# A small binder at the strand and helix of a CinA family protein

The target was a CinA family protein from a Lentisphaerota bacterium, possibly one domain of it.

Target sequence: MYEELLTLLQAKSYKLAAAESCTGGLVSAAITDIAGISQVYAGSITAYENSVKMNLLQVPESVLLQHGAVSEECAQAMALGAARALQSQVAVSTTGIAGPTGAVPGKPVGTVCMGYCINGKVFSETGYFAGSRSQVRAAAVEHLLKKLIVLLKEGL

Starting binder sequence: GPVLVYKMKGFEELSEEKQSRIRRKLLEEFRKEFGEDAENITEDNVVLYESDEDSIDLDFEDD

Structure prediction before any mutation:
């Protein structure tokens, strides 16, 4: 499904990392389904608590206080942090509300913020994903990796 | 801008006209439920992925 990712990363000699919150390791699982991906995949950090985001991914406490963990600001910091921690040129991140509970004002269940870091440049996107908890998580992984492929093609 | 993402069985087999109608209906339903949160989402930012199961029930009239 994402086999093109290996080719795109190899063409630039890029390494890939991930930082996951609400997806809980599903991004890493989808990446590792790609045969040969160990040539370009460094690994991932599952940062479920805010303290892990701060300590391992260097997410600033001010971002968490001002914007919350489910924010584009946090997603960008997580992606940048993963790229740095895992010595990778490319990183992706997820942080969101998979449900069925956890909604807050302005952030309904199914809100997932996605981060991308490519050579220190950071991008982000907010997605509203429909369905059950498992459907939200799975759809976020699919959208994240398809968007990454688009971003990498634009940088060729 | 933000995206609205659904999964739907058999979506890729539908005509472009039916795909567009589905996107409009999904956006209308999201706007009814979430109001201001939907304010910057257009039909072009409604994304559907092919799936073995639907993420939402849609009654879509034949033809």

The structures and binding outcomes described here all come from computer models; none of them was measured in an experiment.

## The binder's N-terminal end and the loop after its helix

The first candidate carried four swaps in the binder: P2L, L4F, F34M and E53D. Pro2 had rested on the target's Thr126 and Tyr128, Leu4 on Tyr128 and Phe34 on Pro108, while Glu53 had only grazed Gln135. Binding was predicted to go down by a large margin, so the starting design remained the incumbent. Leu2 and Phe4 kept their predecessors' contacts, and Asp53 gained a hydrogen bond to Gln135. Met34, however, lost Pro108, and the binder's Phe30 and Ile41 both came away from Tyr128. Those losses may have outweighed the new hydrogen bond.

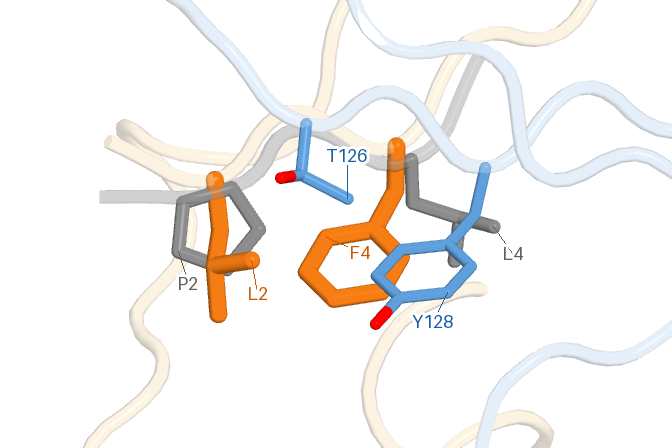
P2L and L4F near target residues Thr126 and Tyr128, with the old side chains in gray, the new ones in orange and the target in blue. In every panel, a dashed line is a polar contact in that particular model; the description keeps to bonds found in a majority of the models.

The next candidate paired F34H with D37A, both in the loop after the binder's helix. Phe34 had covered the target's Pro108, and Asp37 had lain against Gly106. With these swaps the target was predicted to be held more tightly, and both were carried forward. His34 still covered Pro108, while Ala37 now touched Tyr128. A small, uncharged alanine probably suits the tyrosine ring better than an acid does, though the two swaps were not separated.

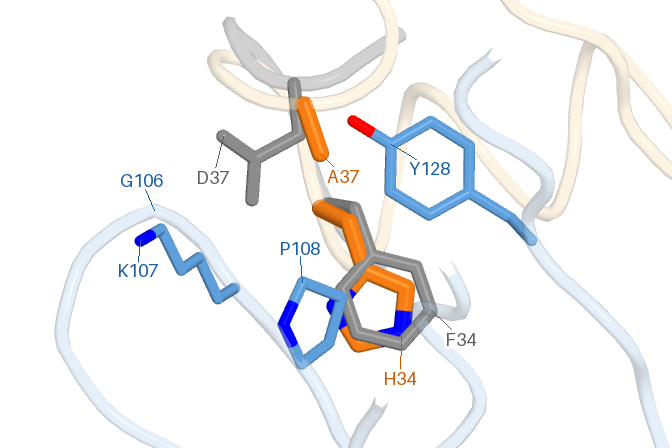
D37A and F34H near target residues Gly106, Lys107, Pro108 and Tyr128.

## The second strand and the C-terminal loop

Y49V and S55D came next. Tyr49, on the binder's second strand, had lain across the target's Glu142, His143 and Lys146, with a hydrogen bond to His143. Ser55 had touched Ala130. Together the swaps were predicted to be detrimental to binding the target, and the incumbent stood. Val49 only brushed Glu142 and Lys146, whereas Asp55 kept Ala130. Val3 also lost His143, and Asp54 lost its backbone hydrogen bond to Gln135. Valine is shorter than tyrosine and has no hydroxyl, which probably explains the thinner contact at position 49.

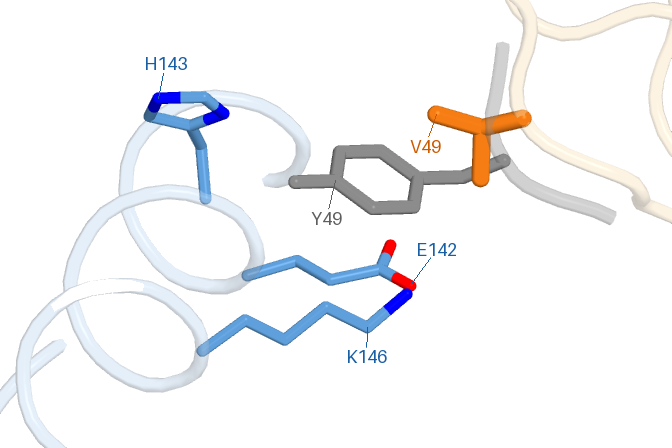
Y49V near target residues Glu142, His143 and Lys146.

## The first strand and the helix beside it

Another candidate combined V3F with F30M. Val3, on the binder's first strand, had touched the target's Glu125 and His143 and paired through its backbone with Thr126 and Tyr128. Phe30, on the helix, had rested on Tyr128. The incumbent was predicted to be much the better binder of the target. The model could not place this candidate reliably against the target, so its contacts offer no explanation.

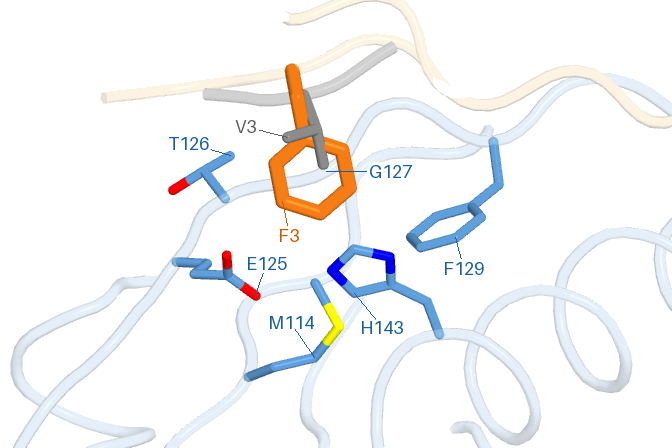
V3F near target residues Met114, Glu125, Thr126, Gly127, Phe129 and His143.

L4W and S55A were then tried together. Leu4 had rested on the target's Tyr128, and Ser55 on Ala130. Predicted binding was far worse than the incumbent's, and neither swap was kept. Trp4 held Tyr128 and reached Ala130 as well, but Ala55 lost its contact with Ala130. Elsewhere, Val3 let go of His143, and Asp54 lost its backbone hydrogen bond to Gln135. The bulk of tryptophan may have disturbed its surroundings, so that a larger contact at one position brought no overall gain.

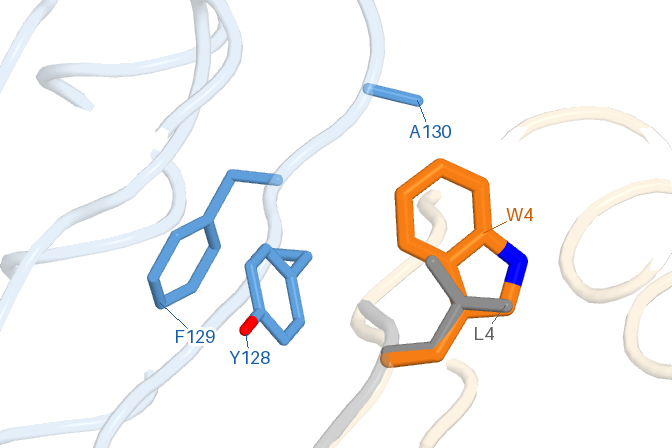
L4W near target residues Tyr128, Phe129 and Ala130.

The following candidate held V3S, G35P and S55T. Val3 had touched the target's Glu125 and His143 while pairing with Thr126 and Tyr128; Gly35 had touched nothing on the target, and Ser55 had met Ala130. Binding was predicted to go up, and all three swaps joined the incumbent. Ser3 kept the backbone pairing and formed a hydrogen bond to Glu125. Thr55 touched Gly131 and Gln135 as well as Ala130, probably helped by its extra methyl group. Pro35 still made no contact, and Asp54 lost its hydrogen bond to Gln135. The contacts do not show which swap mattered most.

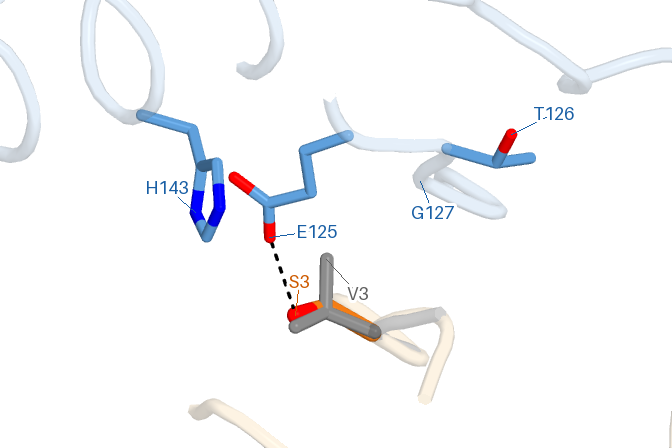
V3S near target residues Glu125, Thr126, Gly127 and His143.

P2R, L4A and T55S followed. Pro2 had rested on the target's Thr126 and Tyr128, Leu4 on Tyr128, and Thr55 on Ala130, Gly131 and Gln135. With these swaps, the target was predicted to be held more weakly, and the incumbent was unchanged. Arg2 formed a hydrogen bond to Tyr128 but left Thr126, Ala4 hardly reached Tyr128, and Ser55 kept only Ala130. Gly1 gained backbone pairing with Thr126 and Asp54 regained its bond to Gln135, while Ser3 lost its bond to Glu125. Alanine is probably too small to cover the tyrosine ring from position 4.

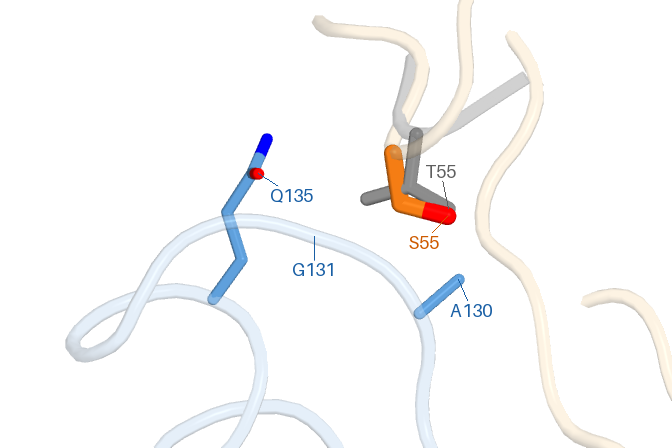
T55S near target residues Ala130, Gly131 and Gln135.

## Tyr49 and Lys7 against the target's helix

A four-swap candidate brought in F30Y, E36L, Y49F and E53Q. Phe30 had rested on the target's Tyr128, and Tyr49 had covered Glu142, His143 and Lys146 with its hydrogen bond to His143. Glu36 had only skimmed Pro105 and Gly106, and Glu53 had done the same at Gln135. The set was predicted to be strongly detrimental to binding the target, and the incumbent stayed. Tyr30 kept Tyr128, Leu36 settled on Gly106, and Gln53 changed little. Phe49 lost Lys146 and the hydrogen bond, as expected without a hydroxyl, and Ser3 lost its bond to Glu125. How much each swap contributed is unknown.

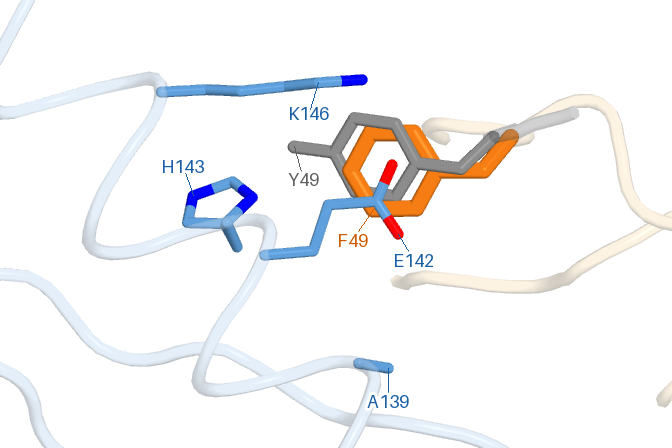
Y49F near target residues Ala139, Glu142, His143 and Lys146.

K7F, F30V, A37T and E53L made up the next candidate. Lys7 had touched the target's Ala139 and formed a salt bridge with Glu142. Phe30 had rested on Tyr128, Ala37 on Pro108 and Tyr128, and Glu53 had barely met Gln135. The incumbent was predicted to be the better binder by a wide margin. As with V3F and F30M, the model found no dependable placement, so the result cannot be traced to particular contacts.

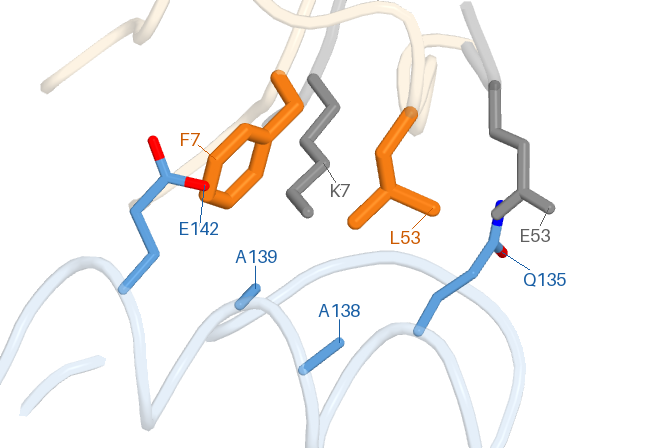
K7F and E53L near target residues Gln135, Ala138, Ala139 and Glu142.

Y6F was tried with E13D. Tyr6, on the first strand, had touched the target's Ala130; Glu13 had lain away from the target. Predicted binding was on par with the incumbent's, and neither swap was carried forward. Phe6 kept Ala130, and Asp13 remained without a contact. The hydroxyl of Tyr6 therefore seems to matter little, since the aromatic ring alone preserved the contact.

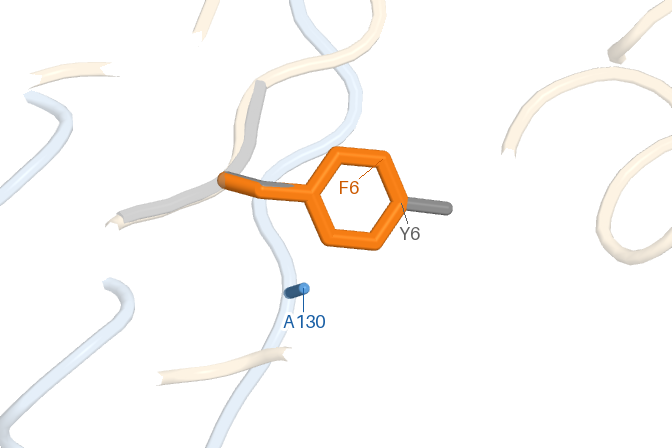
Y6F near target residue Ala130.

K7Q and Y49F came together in another candidate. Lys7 had its salt bridge with the target's Glu142 and its contact with Ala139; Tyr49 had its hydrogen bond to His143 and its contacts with Glu142, His143 and Lys146. Binding was predicted to go down, and the incumbent held. Gln7 only grazed Gln135 and Ala139. Phe49 touched Ala139, Glu142 and His143 but lost Lys146 and the hydrogen bond, and Ser3 lost its bond to Glu125. Uncharged glutamine cannot replace a salt bridge, which may be part of the reason.

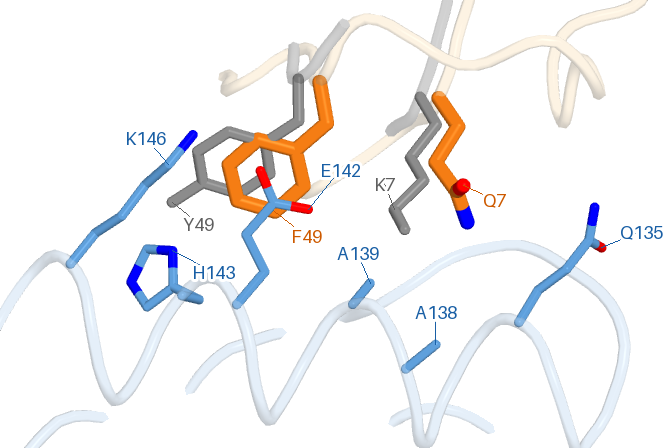
Y49F and K7Q near target residues Gln135, Ala138, Ala139, Glu142, His143 and Lys146.

## The first strand again, and the binder's outer surface

The next candidate combined S3V, Y6F, K7L and T55S. Ser3 had been bonded to the target's Glu125 and paired with Thr126 and Tyr128. Tyr6 had touched Ala130, Lys7 had met Ala139 and Glu142, and Thr55 had touched Ala130, Gly131 and Gln135. With these swaps, the target was predicted to be held more tightly, and all four were carried forward. Val3 kept the pairing and touched Glu125 and His143, Phe6 stayed on Ala130, and Ser55 kept only Ala130. Leu7 gave up the salt bridge but rested on Gln135 and Ala139, where a greasy side chain plausibly suits the alanine. Glu53 and Asp54 both gained backbone hydrogen bonds to Gln135.

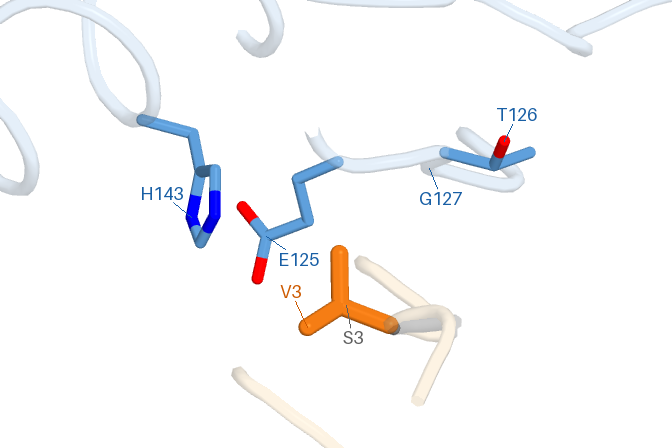
S3V near target residues Glu125, Thr126, Gly127 and His143.

Q19K and N40G altered two binder residues, one on the helix and one in a loop, that had made no contact with the target. The pair was predicted to be neutral for binding the target, and the incumbent was retained. Lys19 and Gly40 made no contact either. Glu53 lost its backbone hydrogen bond to Gln135, apparently at little cost. Positions this far from the interface would be expected to have little direct influence.

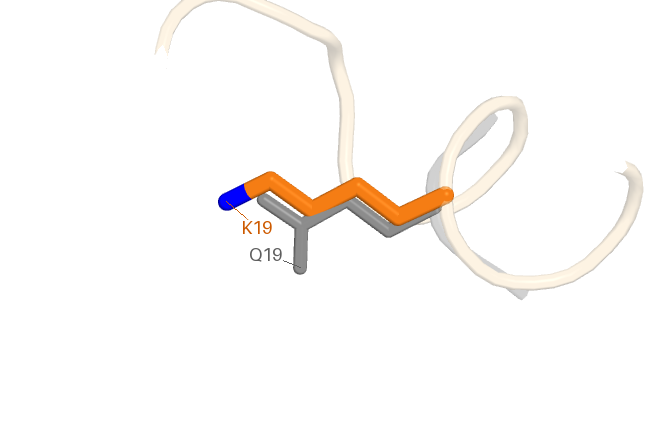
Q19K, with no target residue close enough to be drawn.

## Tyr49 and its neighbors on the first strand

F30M returned, this time with Y49S. Phe30 had rested on the target's Tyr128, and Tyr49 had kept its contacts with Glu142, His143 and Lys146 and its bond to His143. The incumbent was predicted to be by far the better binder. Met30 held Tyr128, but Ser49 scarcely met Lys146, probably because serine is so much smaller than tyrosine. The N-terminal contacts also rearranged: Gly1 formed backbone hydrogen bonds to Glu72 and Thr126 and Val5 touched His143, while Pro2 lost Thr126 and Tyr128 and Val3 lost His143.

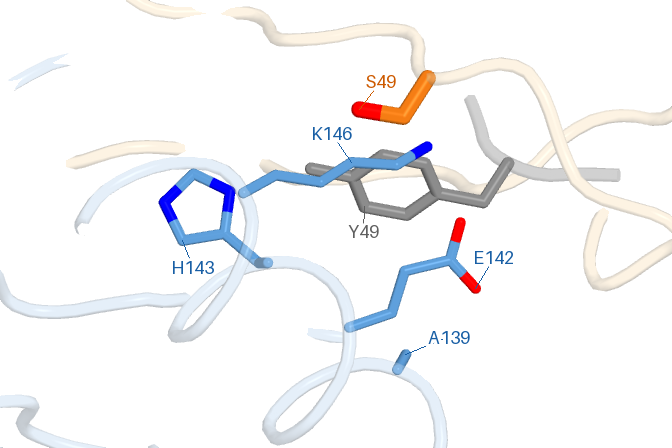
Y49S near target residues Ala139, Glu142, His143 and Lys146.

V3T and Y49D formed another pair. Val3 had touched the target's Glu125 and His143 and paired with Thr126 and Tyr128, and Tyr49 had made its usual contacts with Glu142, His143 and Lys146. Predicted binding was far worse than the incumbent's, and both swaps were dropped. Thr3 kept the pairing and His143 and formed a hydrogen bond to Glu125; Glu36 gained one to the backbone of Gly106. Asp49, though, sat close to Glu142, and repulsion between the two acids is a likely contributor.

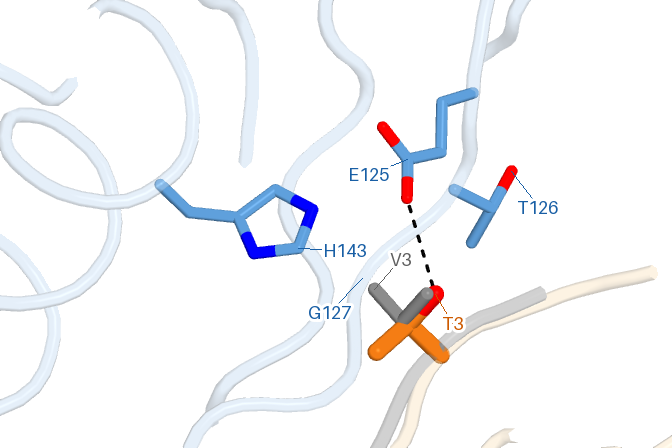
V3T near target residues Glu125, Thr126, Gly127 and His143.

I41M, Y49L and E53G were tested next. Ile41 had rested on the target's Tyr128, Tyr49 had covered Glu142, His143 and Lys146, and Glu53 had held Gln135 through its backbone. Binding was predicted to go down, and the incumbent survived. Met41 kept Tyr128, but Leu49 touched only Ala139 and Glu142, and Gly53 touched nothing. Ile56 gained Ala130 as Ser55 lost it, and Ala37 left Pro108. Leucine cannot form the hydrogen bond that Tyr49 made to His143, which may have contributed.

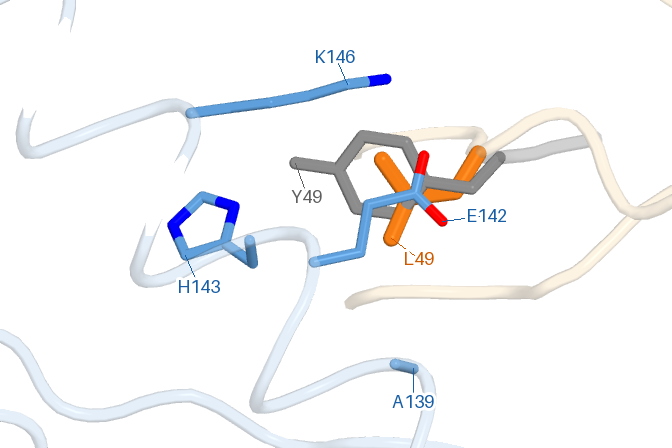
Y49L near target residues Ala139, Glu142, His143 and Lys146.

L4V, V5I, F6Y and L7F changed four neighbors on the first strand. Leu4 had rested on the target's Tyr128, Phe6 on Ala130, and Leu7 on Gln135 and Ala139; Val5 had touched Phe129 and paired with Tyr128 and Ala130. The target was predicted to be held much more weakly, and none of the four was kept. Val4 and Tyr6 retained their contacts, and Phe7 traded Gln135 for Glu142. Ile5 added Gly127 but no longer paired with Ala130. Pro2 lost Thr126 and Tyr128, and Val3 lost His143. The altered side-chain sizes may have disturbed the strand's fit.

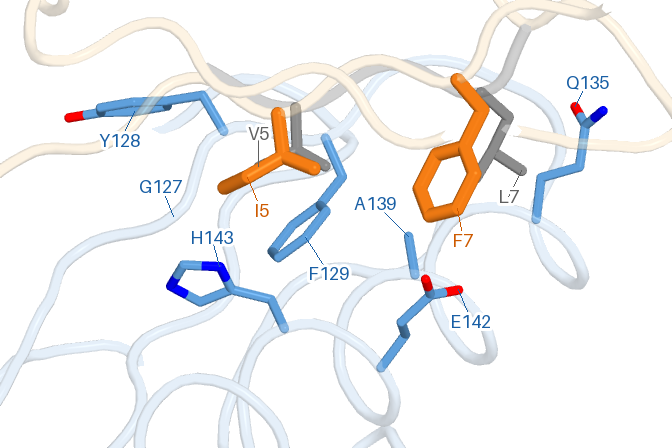
V5I and L7F near target residues Gly127, Tyr128, Phe129, Gln135, Ala139, Glu142 and His143.

L7I was paired with Y49R. Leu7 had rested on the target's Gln135 and Ala139, and Tyr49 had covered Glu142, His143 and Lys146 with its bond to His143. The two swaps were predicted to be severely detrimental to binding the target, leaving the incumbent in place. Ile7 kept only Ala139, and the backbone bonds from Glu53 and Asp54 to Gln135 disappeared. Arg49 preserved all of Tyr49's contacts, including the hydrogen bond, but brought its positive charge close to Lys146, a plausible source of repulsion.

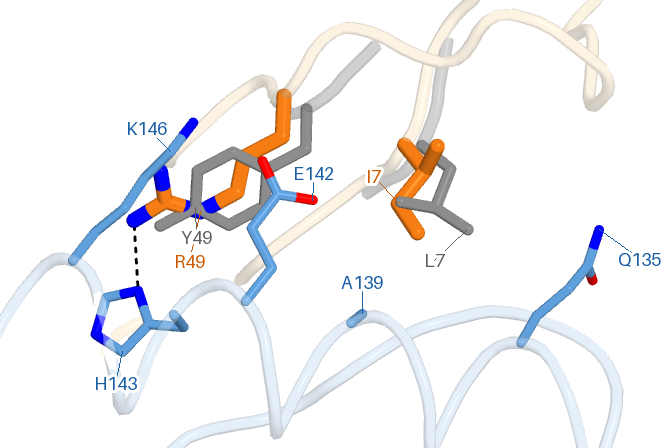
Y49R and L7I near target residues Gln135, Ala139, Glu142, His143 and Lys146.

The overall best was therefore the incumbent formed when S3V, Y6F, K7L and T55S were adopted. It differed from the starting design by Y6F, K7L, F34H, G35P and D37A, and was predicted to bind far better.

Best binder sequence: GPVLVFLMKGFEELSEEKQSRIRRKLLEEFRKEHPEAAENITEDNVVLYESDEDSIDLDFEDD

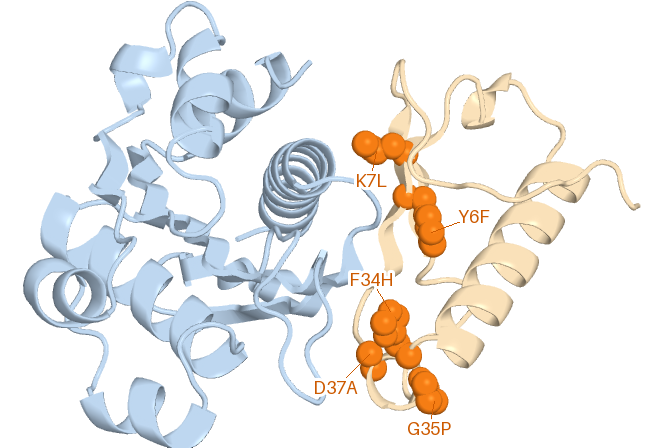
The whole complex, with the target in pale blue, the binder in pale orange and the side chains that differ from the start as orange spheres.

## What this target wants from a binder

The predictions favor a first strand that pairs by backbone with the target's strand at Thr126, Tyr128 and Ala130. Valine or serine served at position 3. At position 4, leucine on Tyr128 outlasted phenylalanine, tryptophan, alanine and valine, though each came with other swaps. Position 6 needs an aromatic ring on Ala130, with or without a hydroxyl. At position 7, lysine worked through Glu142, but leucine on Ala139 belonged to the best design.

Tyr49 is the clearest side chain to keep. Valine, phenylalanine, serine, aspartate, leucine and arginine all appeared in weaker candidates, though never alone. A large side chain able to hydrogen-bond with His143 is favored, without a charge that would clash with Glu142 or Lys146.

Around these strands, the predictions favor phenylalanine at position 30, an aromatic ring on Pro108 from position 34, and a small, uncharged residue at position 37. Serine and threonine both served at position 55. Backbone bonds to Gln135 accompanied the best design, yet losing one was sometimes tolerated. Above all, a new contact is no guarantee of a gain: several candidates added one and were still predicted to bind worse.